# Sequence edits in a minibinder against a resolvase HTH domain-containing protein

The target is a resolvase HTH domain-containing protein from Streptosporangiaceae.

Target sequence: MAGRRPKIDRVQLGRLVEAGWSVQELAERFGVSESGVLQAKRAAGLSKAMLDHSRAIPWRLRAEHRQSGPATNLRNLSAVAQGRKIPEEKLNTALRWARRLVDGGLDIAYRPEDGFCEITASEDSHIAALLADVRRVVEE

Starting binder sequence: SRFSIDGVEDIEDFEDAIEDVYEFAEEARRSGSPEAEELYRLIARIRDQFRRGRRRLSPDEVYELLEGDMRKAIRIAQRLAQ

Every structure and every effect on binding described here comes from computation, with none measured in an experiment.

(1) What does D10L do in the loop before the binder's first helix? Prediction: The mutant binds worse than the starting design. Binder D10 rests against target L51 and H53 and forms a hydrogen bond with H53. With leucine there, the binder cannot be placed reliably on the target. Leucine's side chain is hydrophobic and cannot form hydrogen bonds, so this position may prefer something small and polar. The starting design remains the incumbent, the best design so far.

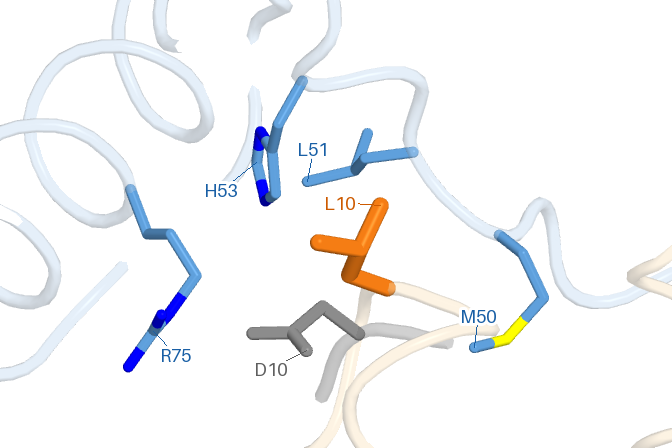
D10L beside target M50, L51, H53 and R75, with the old side chain in gray, the new one in orange and the target's residues in blue. Here and below, any dashes link polar atoms that lie close in one sampled model; the text follows the consensus of the predictions, so the two can differ.

(2) How does the binder fare with E9W in the same loop and Y63M in helix 3? Prediction: Together they make it bind worse. Binder E9 forms a salt bridge with target R84 and a hydrogen bond between its backbone and that of target L51, while binder Y63 lies against target K48 and M50. The mutant has no dependable modelled arrangement. Losing the charge, losing the tyrosine ring or adding a bulky tryptophan could each matter, and the pair does not separate them. Neither edit is kept.

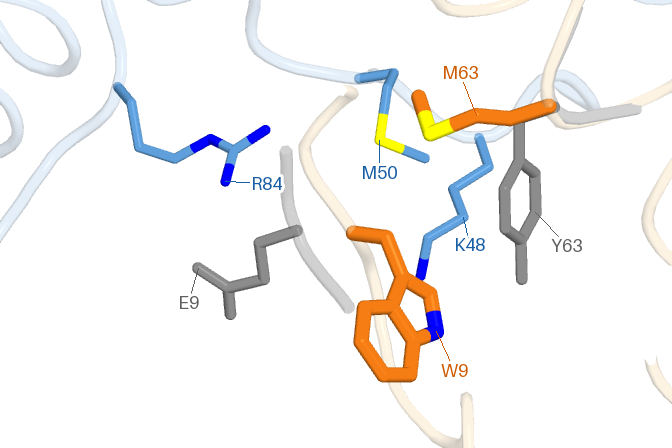
E9W and Y63M overlaid on the incumbent's pose, with target K48, M50 and R84.

(3) What follows from reversing a charge in helix 3 with D69R? Prediction: This mutant binds better. Binder D69 has no consistent contact with the target, whereas R69 reaches target Q24 and forms a salt bridge with target E34. The likely explanation combines length and charge: arginine can span the gap and offers the acidic E34 a positive partner. The mutant becomes the incumbent.

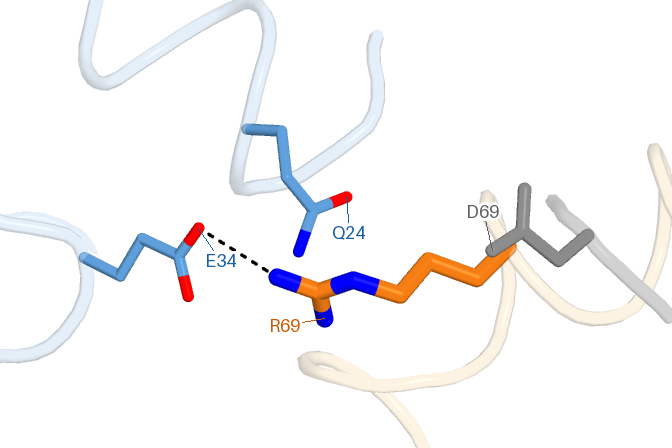
D69R with target Q24 and E34.

(4) What happens when E64Y puts an aromatic ring in helix 3? Prediction: Binding is far worse. Binder E64 forms a salt bridge with target K41, touches target S47 and makes a hydrogen bond to the backbone of target K48. No trustworthy placement emerges for the mutant. Tyrosine removes the negative charge, and its rigid ring may also be hard to accommodate so near the target's backbone. The incumbent keeps E64.

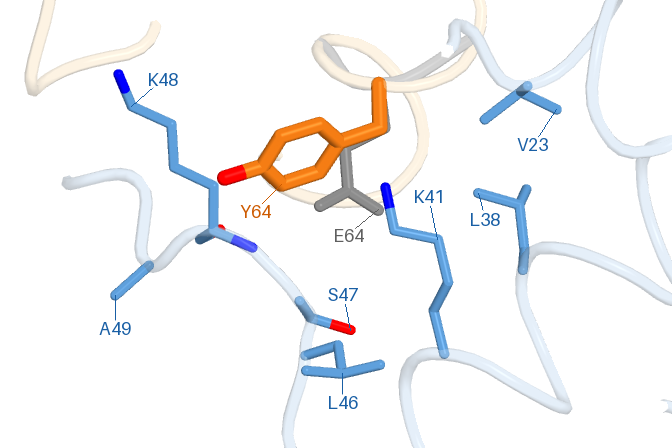
E64Y overlaid on the incumbent's pose, among target residues including K41, S47 and K48.

(5) How does I11K, at the start of helix 1, affect the design? Prediction: The mutant binds far worse. Binder I11 sits against target M50 and D52, and its backbone pairs with that of target L51 through a hydrogen bond. Lysine might seem a natural partner for D52, but the mutant's position on the target is left uncertain. A compact, branched hydrophobic side chain may be needed to support the backbone pairing. The edit is dropped.

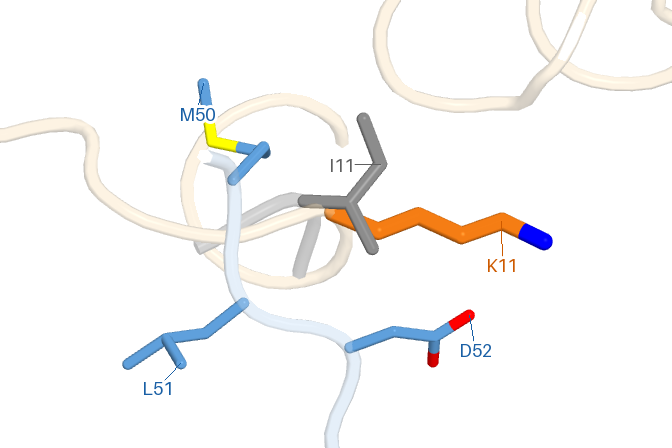
I11K superimposed on the incumbent's pose, with target M50, L51 and D52.

(6) What is the effect of E61P, early in helix 3? Prediction: It makes the design bind worse. Binder E61 leans on target L38 and forms a salt bridge with target R42, while proline only grazes L38. Elsewhere, binder E64 picks up contact with L38, and binder E12 loses contact with target D52. The missing charge and reduced packing plausibly account for the decline, though proline also restricts the backbone. The incumbent stands.

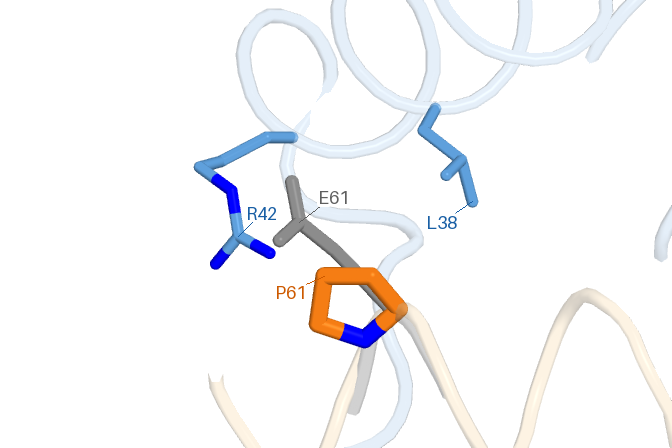
E61P with target L38 and R42.

(7) Back in the loop before helix 1, what does D10S do? Prediction: The mutant binds far better. In the incumbent, D10 touches target L51 and H53, and serine retains only L51. The salt bridge from binder E9 to target R84 also disappears, as does the packing of binder E12 against target D52. These losses do not explain the gain. One possibility, consistent with the leucine result, is that a small polar residue suits the loop while removing a charge from a very acidic stretch of the binder. D10S joins D69R in the incumbent.

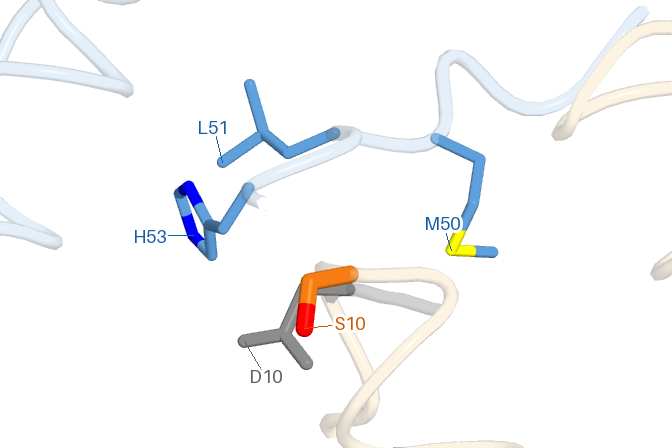
D10S with target M50, L51 and H53.

(8) What comes of combining E12D in helix 1 with E64L in helix 3? Prediction: Binding is about the same. Binder D12 keeps its packing and hydrogen bond with target H53 but loses the bond to the backbone of target S54. Binder L64 gives up the salt bridge to target K41 and the bond to target K48. It instead nestles against target K41, R42, L46 and S47, with a backbone hydrogen bond to K41. Among other shifts, binder D20 gains a salt bridge to target R66. Gains may offset losses, though neither edit is tested alone. The incumbent is unchanged.

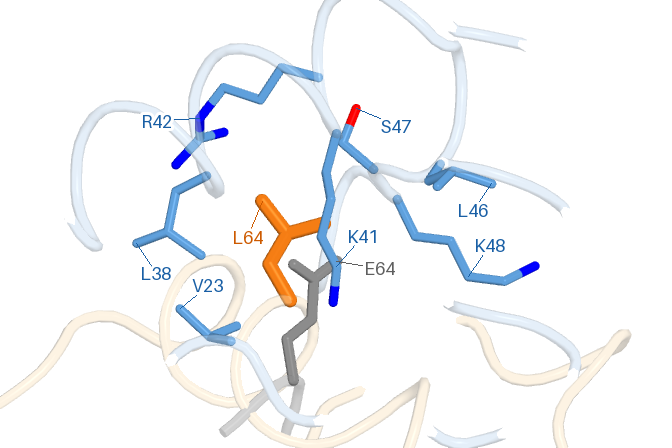
E64L among target residues including K41, R42, L46, S47 and K48.

(9) How does the design respond to a charge reversal in helix 1, E12R? Prediction: It binds far worse. Binder E12 lies near target D52, an apparently unfavorable pairing of negative charges. It also touches target H53 and forms hydrogen bonds to the backbone of target H53 and S54. With arginine, no reliable complex is modelled. Those bonds probably outweigh the repulsion, and arginine cannot replace a carboxylate as a hydrogen bond acceptor. E12 stays.

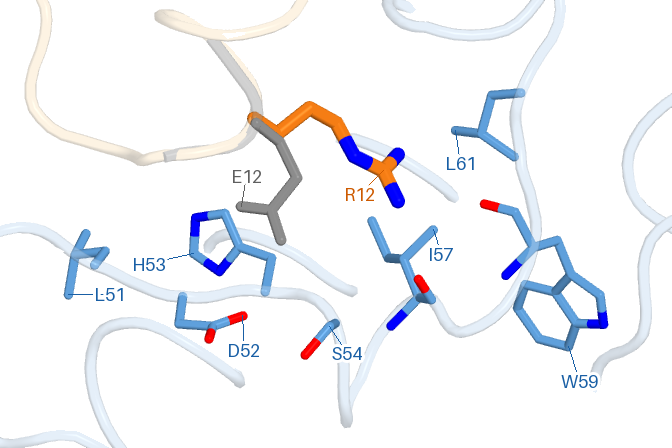
E12R overlaid on the incumbent's pose, near target residues including D52, H53 and S54.

(10) What does E64R do in helix 3? Prediction: The mutant binds worse. The links from binder E64 to target K41, S47 and K48 vanish, and arginine finds no lasting partner. The binder shifts, bringing its E15 and E19 against target R60, while its E61 leaves target L38 and its Y63 leaves target K48. Repulsion between the new arginine and target K41 is a reasonable explanation. The edit is not carried forward.

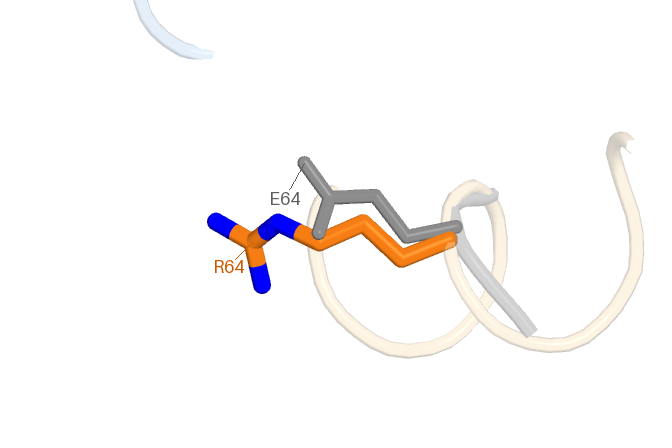
E64R with the incumbent binder overlaid on the mutant's pose, and no target residue near enough to be drawn.

(11) What happens when D60N replaces an acid with its amide in helix 3? Prediction: Binding is worse. Binder D60 contacts target A49 and forms a hydrogen bond to the backbone of target M50. Asparagine merely brushes target S47, K48 and M50, and the backbone of binder L65 loses its bond to target Q24. Since the two side chains are similar in size, the difference may lie in aspartate being the stronger hydrogen bond acceptor. The incumbent retains D60.

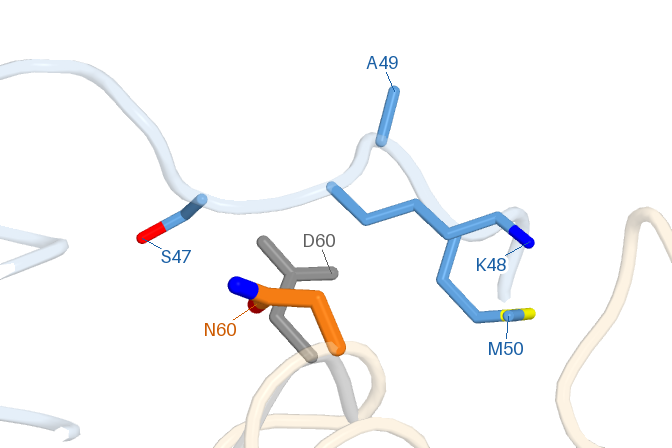
D60N with target S47, K48, A49 and M50.

(12) How does shortening a helix 3 side chain with E61D play out? Prediction: The mutant binds better. In the current incumbent, E61 touches target L38 but no longer bridges to target R42. Aspartate makes both contacts. Binder E64 moves from target S47 to L38, and binder I11 and P59 lose contact with target M50. The shorter acid may hold its charge in a better place for R42, which also fits the decline with uncharged proline. E61D is carried forward.

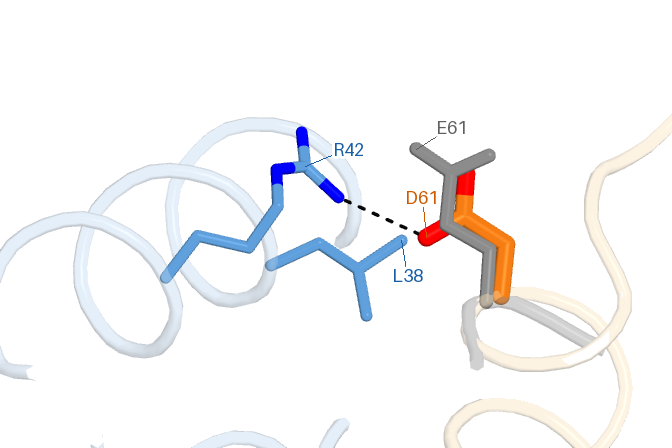
E61D with target L38 and R42.

(13) What is the result of D16K in helix 1 together with E64D in helix 3? Prediction: The double mutant binds better. Binder residue 16 has only a glancing contact with target R66, before and after. Binder D64 preserves the salt bridge to target K41 and the hydrogen bond to the backbone of target K48, but leaves target L38. Binder D60 gains contact with K48, while binder V8 loses target M50. These contacts offer no clear explanation, and neither edit can take the credit alone. Both enter the incumbent.

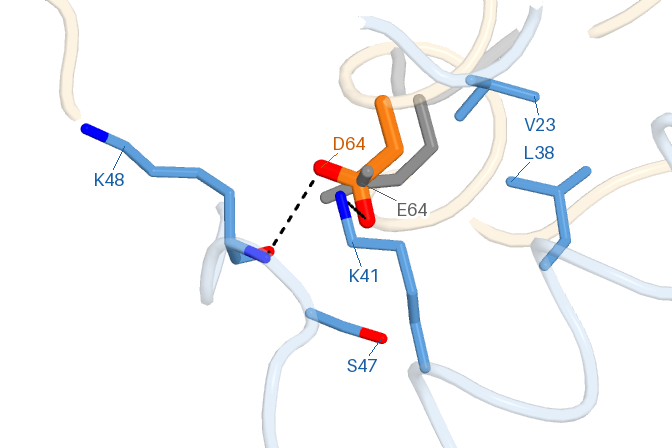
E64D with target V23, L38, K41, S47 and K48.

(14) What does the aromatic edit E12Y do in helix 1? Prediction: Binding becomes far worse. Binder E12's hydrogen bonds to the backbone of target H53 and S54 give way to faint contacts with target L51, H53, L61 and R66. Binder D60 and D64 also lose their links to target K48, although binder E9 regains its salt bridge to target R84. As with arginine, the result suggests that this target loop needs an acidic group to accept its hydrogen bonds. The edit is discarded.

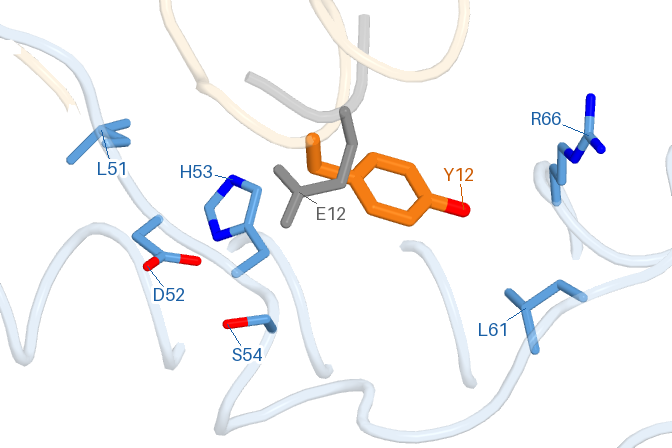
E12Y with target L51, D52, H53, S54, L61 and R66.

(15) How does Y63R in helix 3 compare with the incumbent? Prediction: It binds worse. Like tyrosine, arginine lies against target K48 and M50, and it adds a hydrogen bond to the K48 backbone. Binder I11 and P59 regain M50, and binder E9 regains target R84. However, binder D64 loses its own bond to K48, and binder D60 no longer touches that residue. The tyrosine ring may help keep these neighbors in place, so added contacts need not mean a net gain. Y63 is retained.

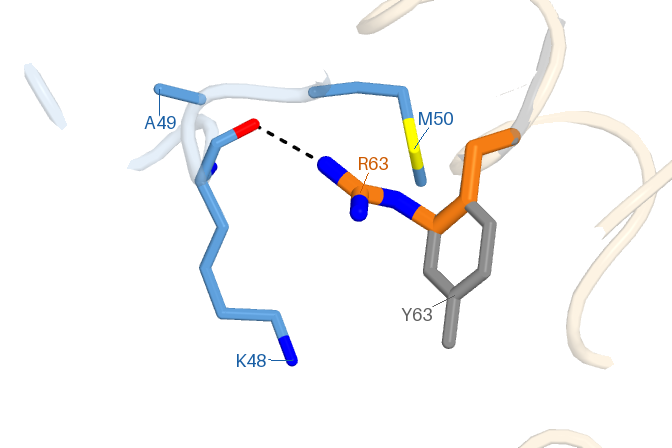
Y63R with target K48, A49 and M50.

(16) What happens when I11F enlarges the hydrophobic residue at the start of helix 1? Prediction: The mutant binds far worse. Phenylalanine keeps isoleucine's backbone hydrogen bond with target L51 and its contact with target D52, and binder V8 regains target M50. The contacts do not account for so large a drop. Taken with I11K, it suggests that isoleucine's size and shape matter, and that hydrophobicity alone is insufficient. The incumbent keeps I11.

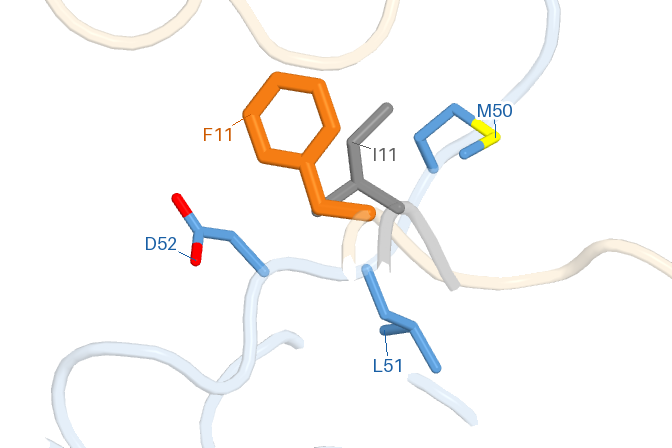
I11F with target M50, L51 and D52.

The best design overall is mutant 13, which carries D10S, D16K, E61D, E64D and D69R and is predicted to bind far better than the starting design.

Final binder sequence: SRFSIDGVESIEDFEKAIEDVYEFAEEARRSGSPEAEELYRLIARIRDQFRRGRRRLSPDDVYDLLEGRMRKAIRIAQRLAQ

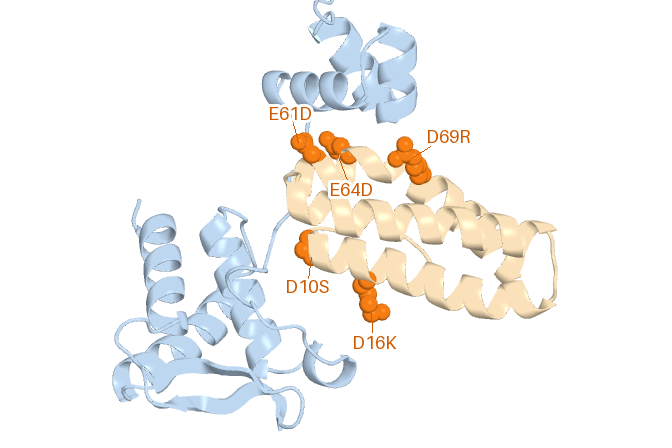
The whole final complex, with the target in pale blue, the binder in pale orange and the side chains that differ from the start as orange spheres.

Along the target's loop from L51 to S54, the predictions favor a binder whose residues 9 and 11 pair their backbones with target L51. They prefer a small polar serine at binder position 10, isoleucine at 11, and an acid at 12 that can bond to the backbone of target H53 and S54, despite the nearby target D52. In the final model, binder R54 supplies a salt bridge to D52.

In the binder's third helix, the predictions favor D60 for the backbone of target M50, D61 for target R42, and Y63 against target K48 and M50. An acid at binder position 64 suits target K41, although leucine is tolerated there alongside E12D. Further along, binder L65 and the long, positive R69 meet target Q24 and E34.

The binder edits that the predictions disfavor most are lysine or phenylalanine at 11, arginine or tyrosine at 12, and tyrosine at 64. They also argue against leucine at 10, asparagine at 60, proline at 61 and arginine at 63 or 64.